Computational notes on a three-helix minibinder against the sigma factor SigI

The target is SigI from Bacillota, an RNA polymerase sigma factor, one of the proteins that direct bacterial RNA polymerase to its promoters. The sequence used here may be one domain of it.

Target, SigI: MAAREEVSSLVERARQGDAAARHELLASHQEYILKVVSWRCGRPVDCHSDEYSIGLMAFNEAIESYDPARGAAFLSYARRVIAARLADHYRRDRARGREVPLEVTGPEGETETHPGVISAAEEASARERERRERLEEITAFCAELAAYGLTLEDVAAACPRHRDARARLLKAGAALAASPALLAHLKRTRQVPLKELAELTGLSYKLLERGRRYLLAVALIRANPDYAHLAGYVEPYERGWQG

The binder is a 67-residue minibinder, and the first template is the starting design.

Starting design: MRERRDRVEEEGGDIVAEYIEAGREEPVDEVRRRLRDVVRRYLSEDDSEEDKLELQLLLMILFFSLS

Here is the predicted structure of the unmutated complex.
Amino acid sequence: MAAREEVSSLVERARQGDAAARHELLASHQEYILKVVSWRCGRPVDCHSDEYSIGLMAFNEAIESYDPARGAAFLSYARRVIAARLADHYRRDRARGREVPLEVTGPEGETETHPGVISAAEEASARERERRERLEEITAFCAELAAYGLTLEDVAAACPRHRDARARLLKAGAALAASPALLAHLKRTRQVPLKELAELTGLSYKLLERGRRYLLAVALIRANPDYAHLAGYVEPYERGWQG
Amino acid sequence: MRERRDRVEEEGGDIVAEYIEAGREEPVDEVRRRLRDVVRRYLSEDDSEEDKLELQLLLMILFFSLS
């Protein structure tokens, strides 16, 4: 397969008005757009977020404005356009807050901070709280992985290249986490109960064996409700329903 | 604003985009090494534990993005 040529070819056809090429390009890169937006926001986003909508529109704009003669790869260019539009979005929010009065009368009969000012201060506190929660989650997850002799790099290296394999292993990890008996077996033995998991999921033993480190990480993340932030990074993106 | 995080995201994002654009045909171990080098270049022994963990999380996110 000539995947390299396919992206460049699709972009050129889309620029020239080929609606099917544009649709295919957008549909095949929804996960990439989510990843880029998540990197920029410092948290996982889903397809219902304002940030994803901004990213999607920016990706479409990148198709229209891309110039291959400038030497950058399309996806690198698109990522920069996404970043610029997200920066514009946050800049506009700050500017709108500046246009409102800083003081209003509050519930105590005295001055209360204007809703815009309160919102900005509340947003800054919320962002710091989210940052601390992310750091606590990753610290706890690293410690839990260490009990299985794994690092974050080991888990990432075990992530399957193909979406179909990844989707099946995400299901297997979720099933493992949802089975108290299998999860207890995992925690006691430090080994994924592959035979039992294959029987439970209907997936082939070979697939589960090859992906056991990946599905283990998924199961640990899903089994602990305190890992809500990390769970967002391992959620499968359902391509067939989005296209 | 942490400018180093932004630079890691920019340089790491370019590496991921190049890998994806090339059809994921490059040796993935080399791509992972390049991503680690970007993060390491921006780490300092004087960084707070929180800042080090943020860069480690970003590295994990970039690694997952290779799939």

The site on the target is mostly helical and chemically mixed. Nonpolar and aromatic residues (target Trp39, Leu75, Leu135, Ile138, Val155, Tyr233) alternate with a strongly basic set (target Arg79, Arg80, Arg127, Arg131, Arg134, Arg161, Arg166), and target Glu153 adds a lone acid near the middle. The binder meets this surface with three helices. All structures and changes in binding described here are computed, judged by how a structure prediction model rates the interface, and none has been measured in a laboratory.

The first variant carries D14E + Y19N, both in binder helix 1. Asp14 forms salt bridges with target Arg79 and Arg80, while Tyr19 only brushes target Arg161. The pair is predicted to impair binding, so the template stays. The model does not settle on a placement for either new side chain, so the contacts offer no explanation. Glu14 keeps the negative charge on a longer side chain, and the two mutations are not separated.

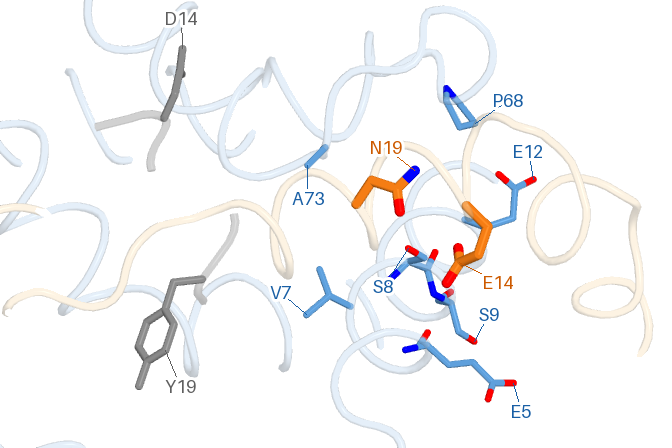
Close-up of D14E and Y19N laid onto the earlier design's pose, with the old side chains gray, the new ones orange and target residues Glu5, Val7, Ser8, Ser9, Glu12, Pro68 and Ala73 blue. Throughout, dashed lines are the polar contacts of just the one model drawn; the discussion ignores those that don't recur across predictions.

The next variant is a single mutation, L53V, early in binder helix 3, where Leu53 lightly meets target Leu135, Ile138 and Thr139. Affinity is expected to fall, and the template is unchanged. No reliable placement for Val53 emerges. The likely reason is size: valine is still nonpolar but has less side chain to offer.

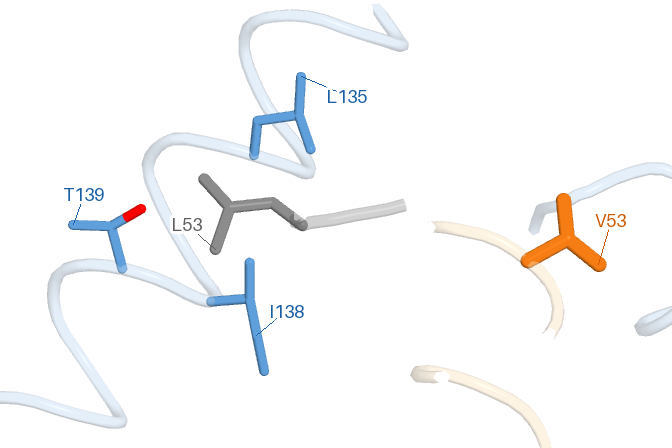
Close-up of L53V laid onto the earlier design's pose, with target residues Leu135, Ile138 and Thr139.

Two more helix 3 positions change together in L57Y + S65F. Leu57 rests against target Arg134 and Ile138. Ser65 sits against target Lys35 and Trp39, with a hydrogen bond to Trp39 and a backbone hydrogen bond to Lys35. This variant is predicted to improve binding and becomes the template. Tyr57 keeps its old neighbors and adds target Leu230, while Phe65 covers target Lys35, Val36 and Trp39. Larger aromatic side chains probably bury more of this surface, though the two contributions cannot be told apart.

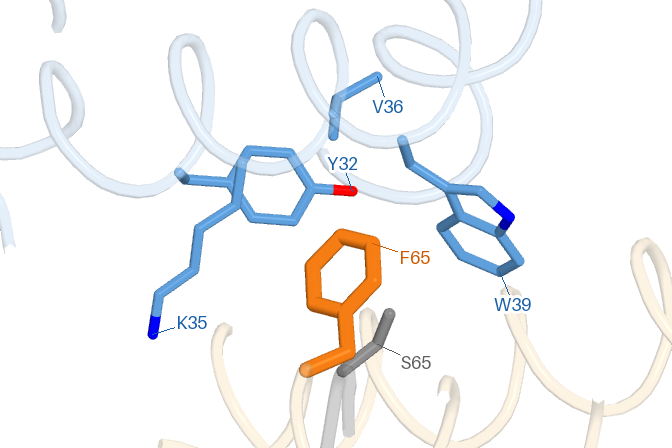
Close-up of S65F, with target residues Tyr32, Lys35, Val36 and Trp39.

E21T + E25W follows. Glu21, in helix 1, lies against target Val7, Ala73, Phe74 and Leu75, and its side chain hydrogen-bonds to the backbone of Phe74 and Leu75. Glu25, in the loop after that helix, has no lasting contact with the target. Binding is predicted to be strongly impaired, and the template stays. Neither new residue is placed with confidence. Losing the longer, charged Glu21 side chain may matter, but Trp25 could also contribute.

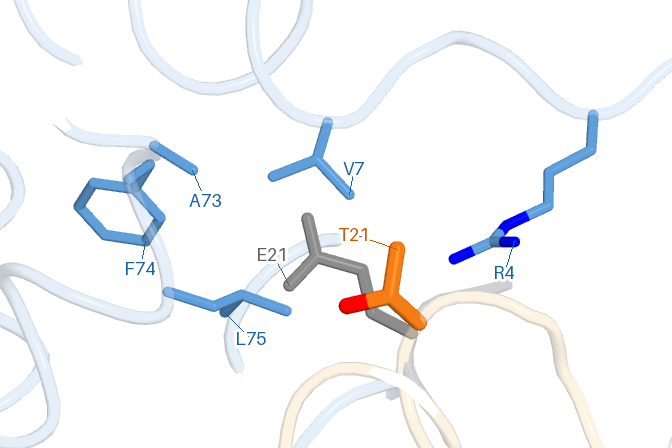
Close-up of E21T, with target residues Arg4, Val7, Ala73, Phe74 and Leu75.

A triple variant, E21A + R32P + E54S, returns to Glu21 and its contacts with the target's 73–75 stretch. Arg32, in helix 2, hydrogen-bonds through its side chain to the backbone of target Cys159, and Glu54, in helix 3, forms salt bridges with target Arg131 and Arg134. The combination is expected to reduce affinity severely, and the template is kept. No new side chain has a dependable position. All three mutations remove polar or charged groups that were in use, and proline is a poor fit inside a helix, but the loss cannot be divided among them.

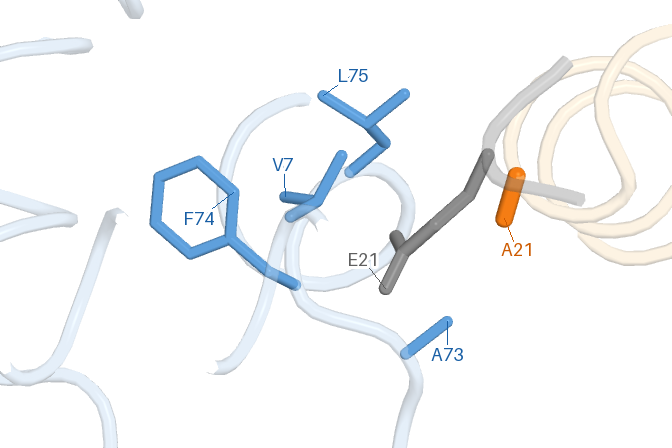
Close-up of E21A laid onto the earlier design's pose, with target residues Val7, Ala73, Phe74 and Leu75.

In A17D + I61E, two nonpolar residues become acidic. Ala17, in helix 1, touches target Leu75 and Ser76; Ile61, in helix 3, sits against target Trp39 and Tyr233. The model expects a large loss of affinity, and the template does not change. Both new side chains lack a trustworthy placement. A charge at position 61, facing two aromatic residues, is a plausible cause, but this variant alone does not show which mutation is responsible.

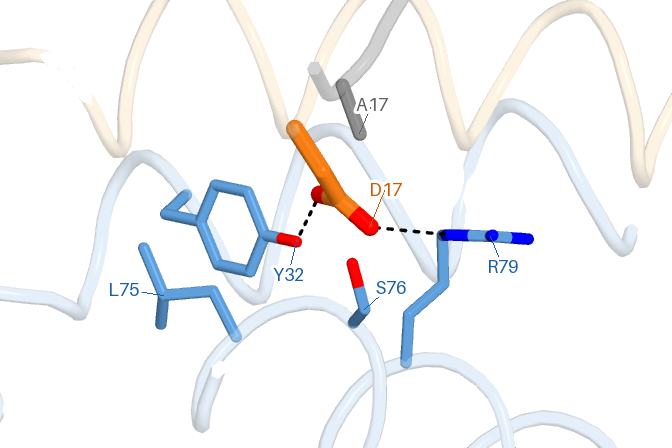
Close-up of A17D, with target residues Tyr32, Leu75, Ser76 and Arg79.

A17D is then modelled alone, replacing the same small contact with target Leu75 and Ser76. By itself it is predicted to improve binding, and it is carried forward. Asp17 keeps the old contacts, reaches target Tyr32 with a hydrogen bond, and forms a salt bridge with target Arg79. Opposite charges probably explain the gain. The comparison also points to I61E as the harmful part of the preceding pair.

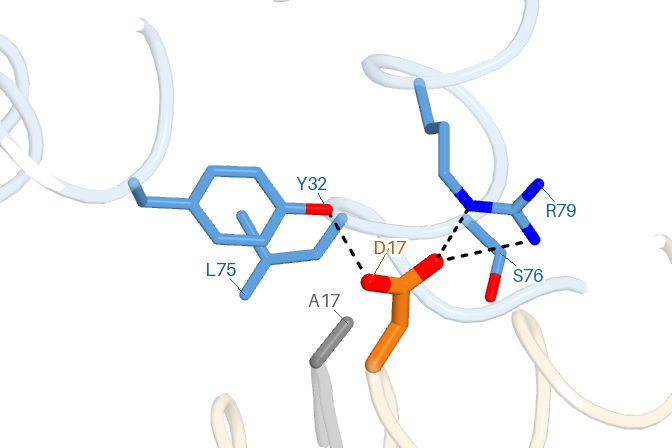
Close-up of A17D on its own, with target residues Tyr32, Leu75, Ser76 and Arg79.

The variant G13A + L59I + S67T combines three modest changes. Gly13, in helix 1, grazes target Arg79; Leu59, in helix 3, has no lasting target contact; Ser67, at the chain's end, just reaches target Lys35 and Arg166. Together they are expected to enhance affinity, and all three enter the template. Ala13 now rests against target Arg79, Thr67 makes a backbone hydrogen bond to target Arg166, and Ile59 still has no steady partner. Slightly larger side chains at 13 and 67 may help, but the contacts do not show which mutation matters.

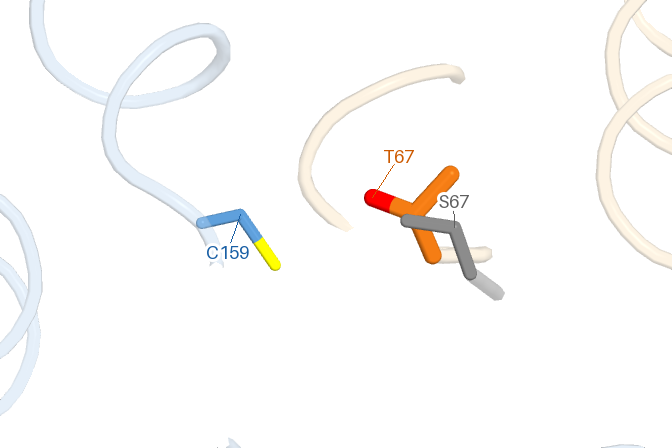
Close-up of S67T, with target residue Cys159.

F64Y + T67D alters the end of helix 3 and the tail. Phe64 lies against target Val155 and Tyr214, and Thr67 has its backbone hydrogen bond to target Arg166. The model predicts impaired binding, so the template remains. Asp67 does gain salt bridges with target Lys35 and Arg166, yet Tyr64 makes only faint contact with target Arg166 and Tyr233. The added hydroxyl may suit this nonpolar contact poorly, and the new charge pairs evidently do not compensate.

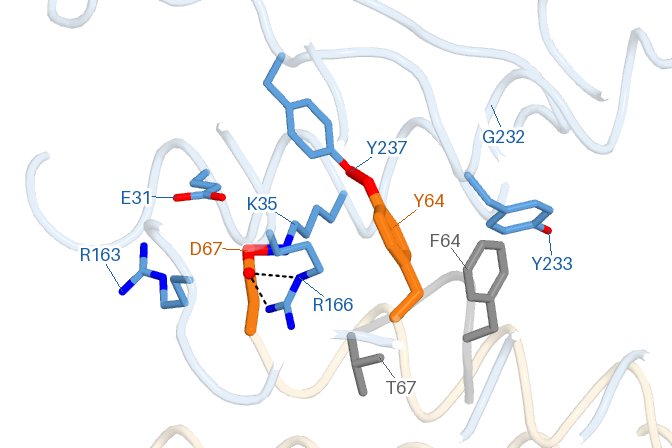
Close-up of F64Y and T67D, with target residues Glu31, Lys35, Arg163, Arg166, Gly232, Tyr233 and Tyr237.

R24G + E54W pairs a loop position with one in helix 3. Arg24 contacts target Arg161, including through a backbone hydrogen bond, and its positive charge lies close to target Arg166. Glu54 now rests against target Leu135. The pair is predicted to improve binding and joins the template. Gly24 keeps the backbone hydrogen bond, Trp54 spreads over target Arg131 and Leu135, and the whole pose shifts, with binder Glu9 gaining a salt bridge to target Arg131. Less like-charge repulsion and a larger aromatic surface are both reasonable explanations, but they are not separated.

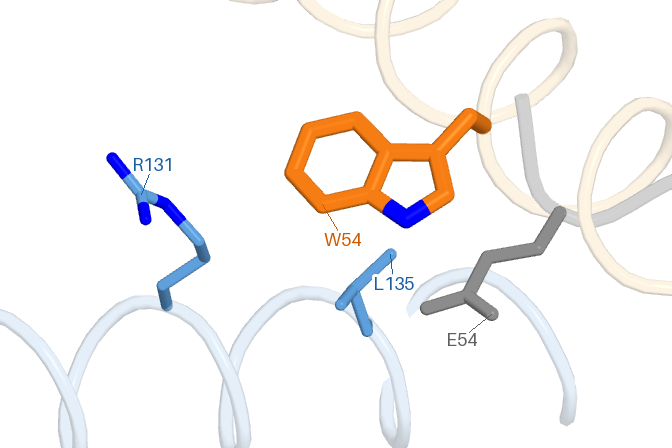
Close-up of E54W, with target residues Arg131 and Leu135.

With D14T + F65Q, helix 1 loses an acid and helix 3 an aromatic ring. Asp14 hydrogen-bonds to target Ser76 and forms salt bridges with target Arg79 and Arg80. Phe65 covers target Tyr32, Lys35 and Val36 and has a backbone hydrogen bond to Lys35. Affinity is expected to drop sharply; the template stands. Thr14 keeps only a hydrogen bond to target Arg79, and Gln65 touches only target Tyr32. Lost charge pairing and lost nonpolar cover both fit the result, in unknown proportion.

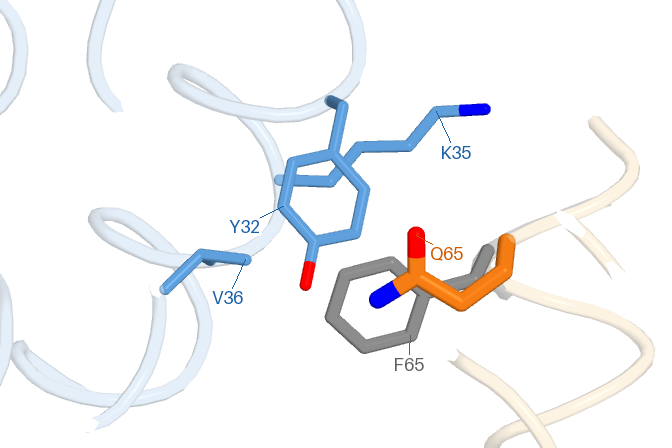
Close-up of F65Q, with target residues Tyr32, Lys35 and Val36.

Two helix 3 residues change in Q56A + I61L: Gln56, against target Cys142, and Ile61, against target Trp39. Predicted binding is essentially unchanged, and the template is retained. Ala56 only skims target Ile138 and Leu152, while Leu61 still meets target Trp39. Leucine and isoleucine are similar in size and both nonpolar, which probably explains why position 61 tolerates the swap.

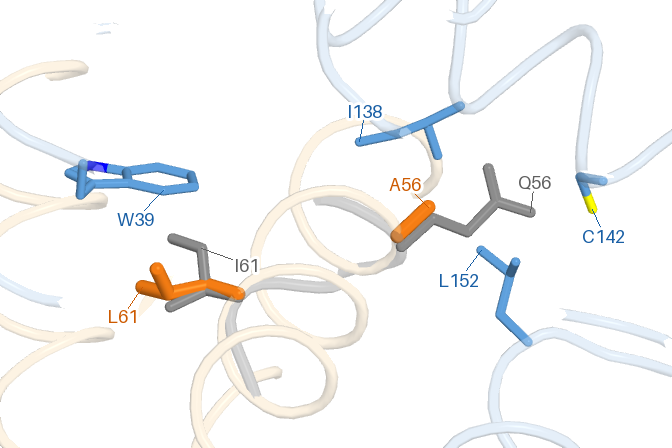
Close-up of Q56A and I61L, with target residues Trp39, Ile138, Cys142 and Leu152.

E9V + D17W replaces two acids of helix 1. Glu9 forms a salt bridge with target Arg131; Asp17 has one with target Arg79, along with hydrogen bonds to target Tyr32 and Ser76. The variant is predicted to impair binding greatly, leaving the template as it was. The pose moves: Val9 meets target Trp39, and Trp17 spreads over target Tyr32, Lys35, Val36, Trp39 and Arg79. Even that broad contact does not offset the change, probably because two negative charges facing arginines are gone.

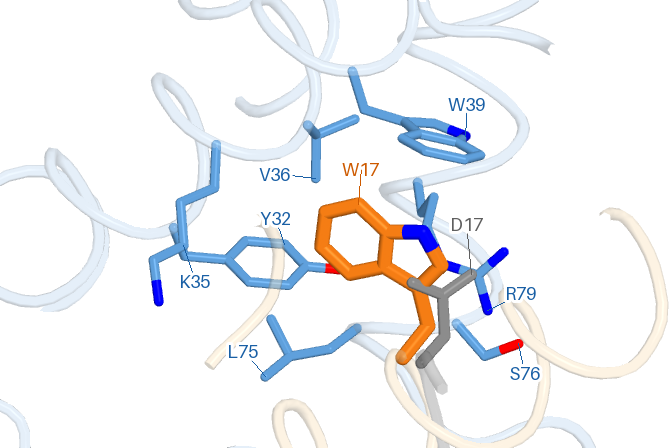
Close-up of D17W, with target residues Tyr32, Lys35, Val36, Trp39, Leu75, Ser76 and Arg79.

V28H, a single mutation in helix 2, replaces a valine that sits against target Ala156 and Ala157. A large loss of affinity is expected, and the template is not replaced. His28 turns up against target Arg161 instead of the two alanines. A polar ring is probably a poor substitute for a nonpolar side chain here, and since nothing else is mutated, the loss belongs to this position.

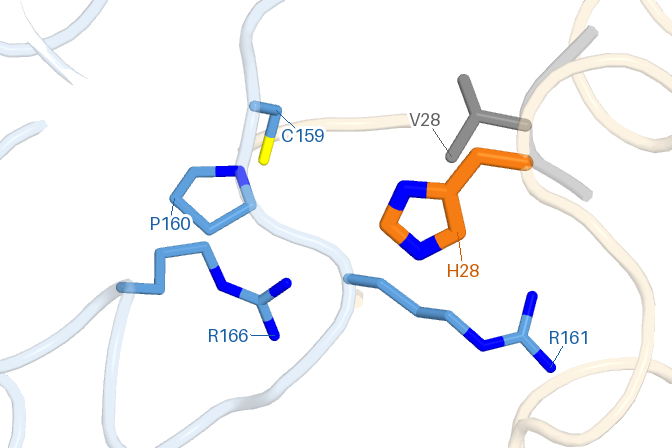
Close-up of V28H, the old binder laid onto the new pose, with target residues Cys159, Pro160, Arg161 and Arg166.

R5F + L53R makes helix 1 more nonpolar and helix 3 more charged. Arg5 is only just in reach of target Arg131, and Leu53 rests against target Leu135. Binding is predicted to be impaired, with the template unchanged. Phe5 gains contact with target Arg131 and Leu135, but Arg53 meets target Leu135 and Thr139 only weakly, and binder Trp54 lets go of target Arg131. A charged side chain is probably unsuited to the nonpolar contact Leu53 had.

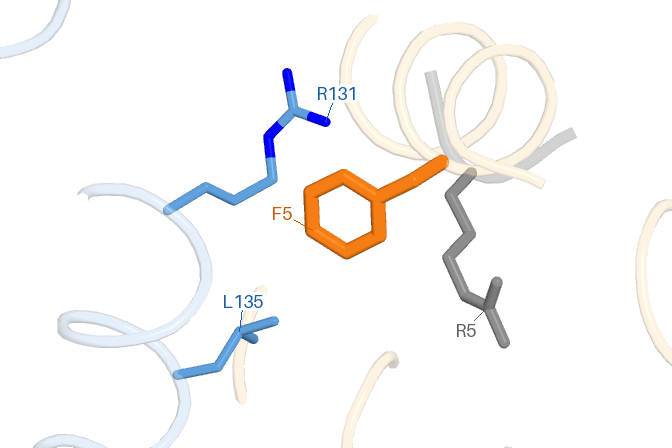
Close-up of R5F, with target residues Arg131 and Leu135.

In R2K + E10K, both changes fall in helix 1. Arg2 lies against target Glu128, and Glu10 forms a salt bridge with target Arg80. The model expects affinity to be strongly reduced, and the template holds. Lys2 has no lasting contact, and Lys10 puts a positive charge close to target Arg80. Repulsion in place of attraction at position 10 is the likeliest reason, though R2K may add to the loss.

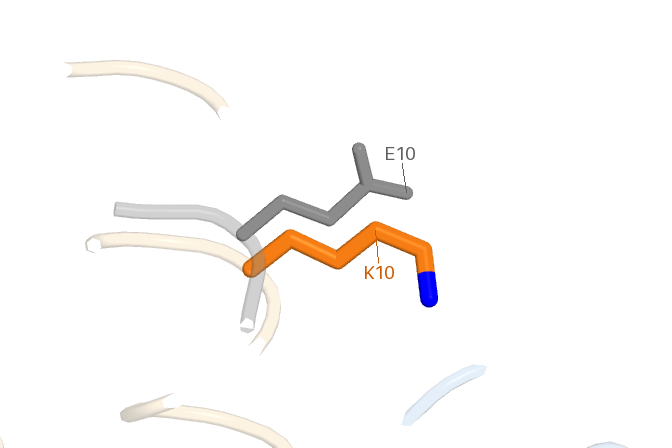
Close-up of E10K, the old binder laid onto the new pose, with no target residue close enough to be drawn.

L53R is next modelled alone, again replacing the leucine against target Leu135. It is predicted to impair binding by itself, and the template persists. Arg53 now lies along target Thr139 and no longer holds Leu135. New contacts elsewhere, such as a salt bridge between binder Glu9 and target Arg134, do not make up for this. The likely reason is again a charge where a nonpolar side chain fits.

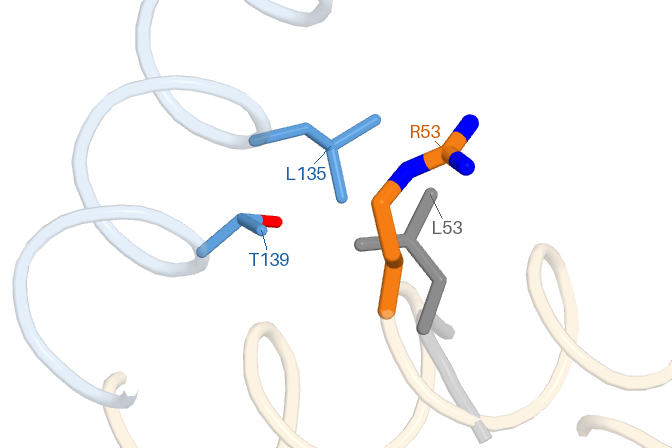
Close-up of L53R, with target residues Leu135 and Thr139.

R5F + L53R + Q56A adds the change at Gln56, which touches target Cys142, to the earlier pair at Arg5 and Leu53. This variant is expected to reduce affinity drastically, and the template is unaltered. Phe5 reaches target Arg131, Arg53 is only loosely engaged, and Ala56 has no steady contact. The smaller Ala56 may deepen the loss in this setting, although Q56A together with I61L left the prediction about level.

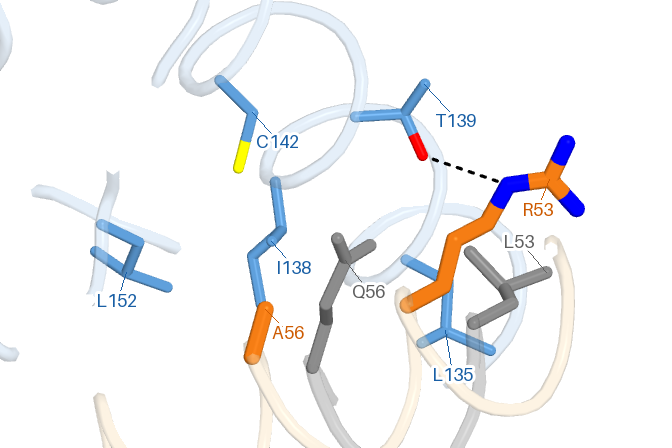
Close-up of Q56A and L53R, with target residues Leu135, Ile138, Thr139, Cys142 and Leu152.

The best design overall is therefore the template formed when R24G + E54W was added. It differs from the starting design by G13A, A17D, R24G, E54W, L57Y, L59I, S65F and S67T. Its binding is predicted to be far better than the starting design's, with a confidently modelled interface.

Best design: MRERRDRVEEEGADIVDEYIEAGGEEPVDEVRRRLRDVVRRYLSEDDSEEDKLWLQYLIMILFFFLT

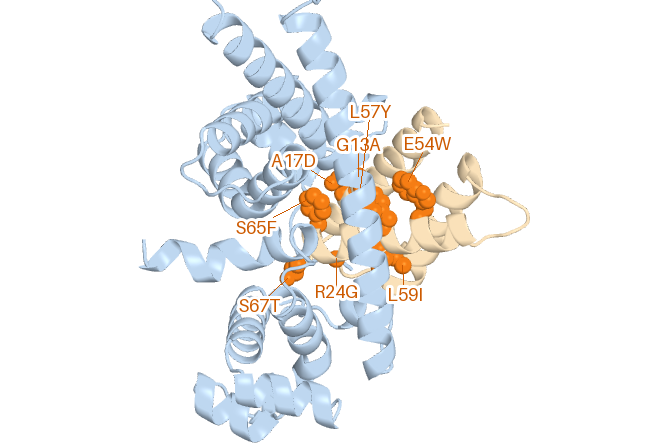
The whole complex of the best design, with the target pale blue, the binder pale orange and the side chains that differ from the starting design shown as orange spheres.

What the predictions favor against this target is an acidic face on helix 1 and a nonpolar, partly aromatic face on helix 3. On helix 1, Glu9, Glu10, Asp14 and Asp17 answer target Arg131, Arg80 and Arg79. Asp17 has the clearest support, since A17D helps by itself; changes at the other three were only modelled alongside other mutations, but every one of those variants is predicted to be worse. Glu21 is probably worth keeping too, as both variants that lose it fall far behind, again in company. On helix 2, position 28 favors valine against target Ala156 and Ala157, and histidine is a poor choice. On helix 3, position 53 favors leucine: valine and arginine each weaken the prediction on their own. Position 61 calls for a nonpolar side chain, either isoleucine or leucine, and not glutamate. Large aromatics at 54, 57 and 65 belong to favorable combinations, although their separate shares are unknown. The things to avoid are positive charge facing the target's arginines, charge set against its nonpolar patches, and giving up an acid that already pairs with an arginine merely to gain a larger contact.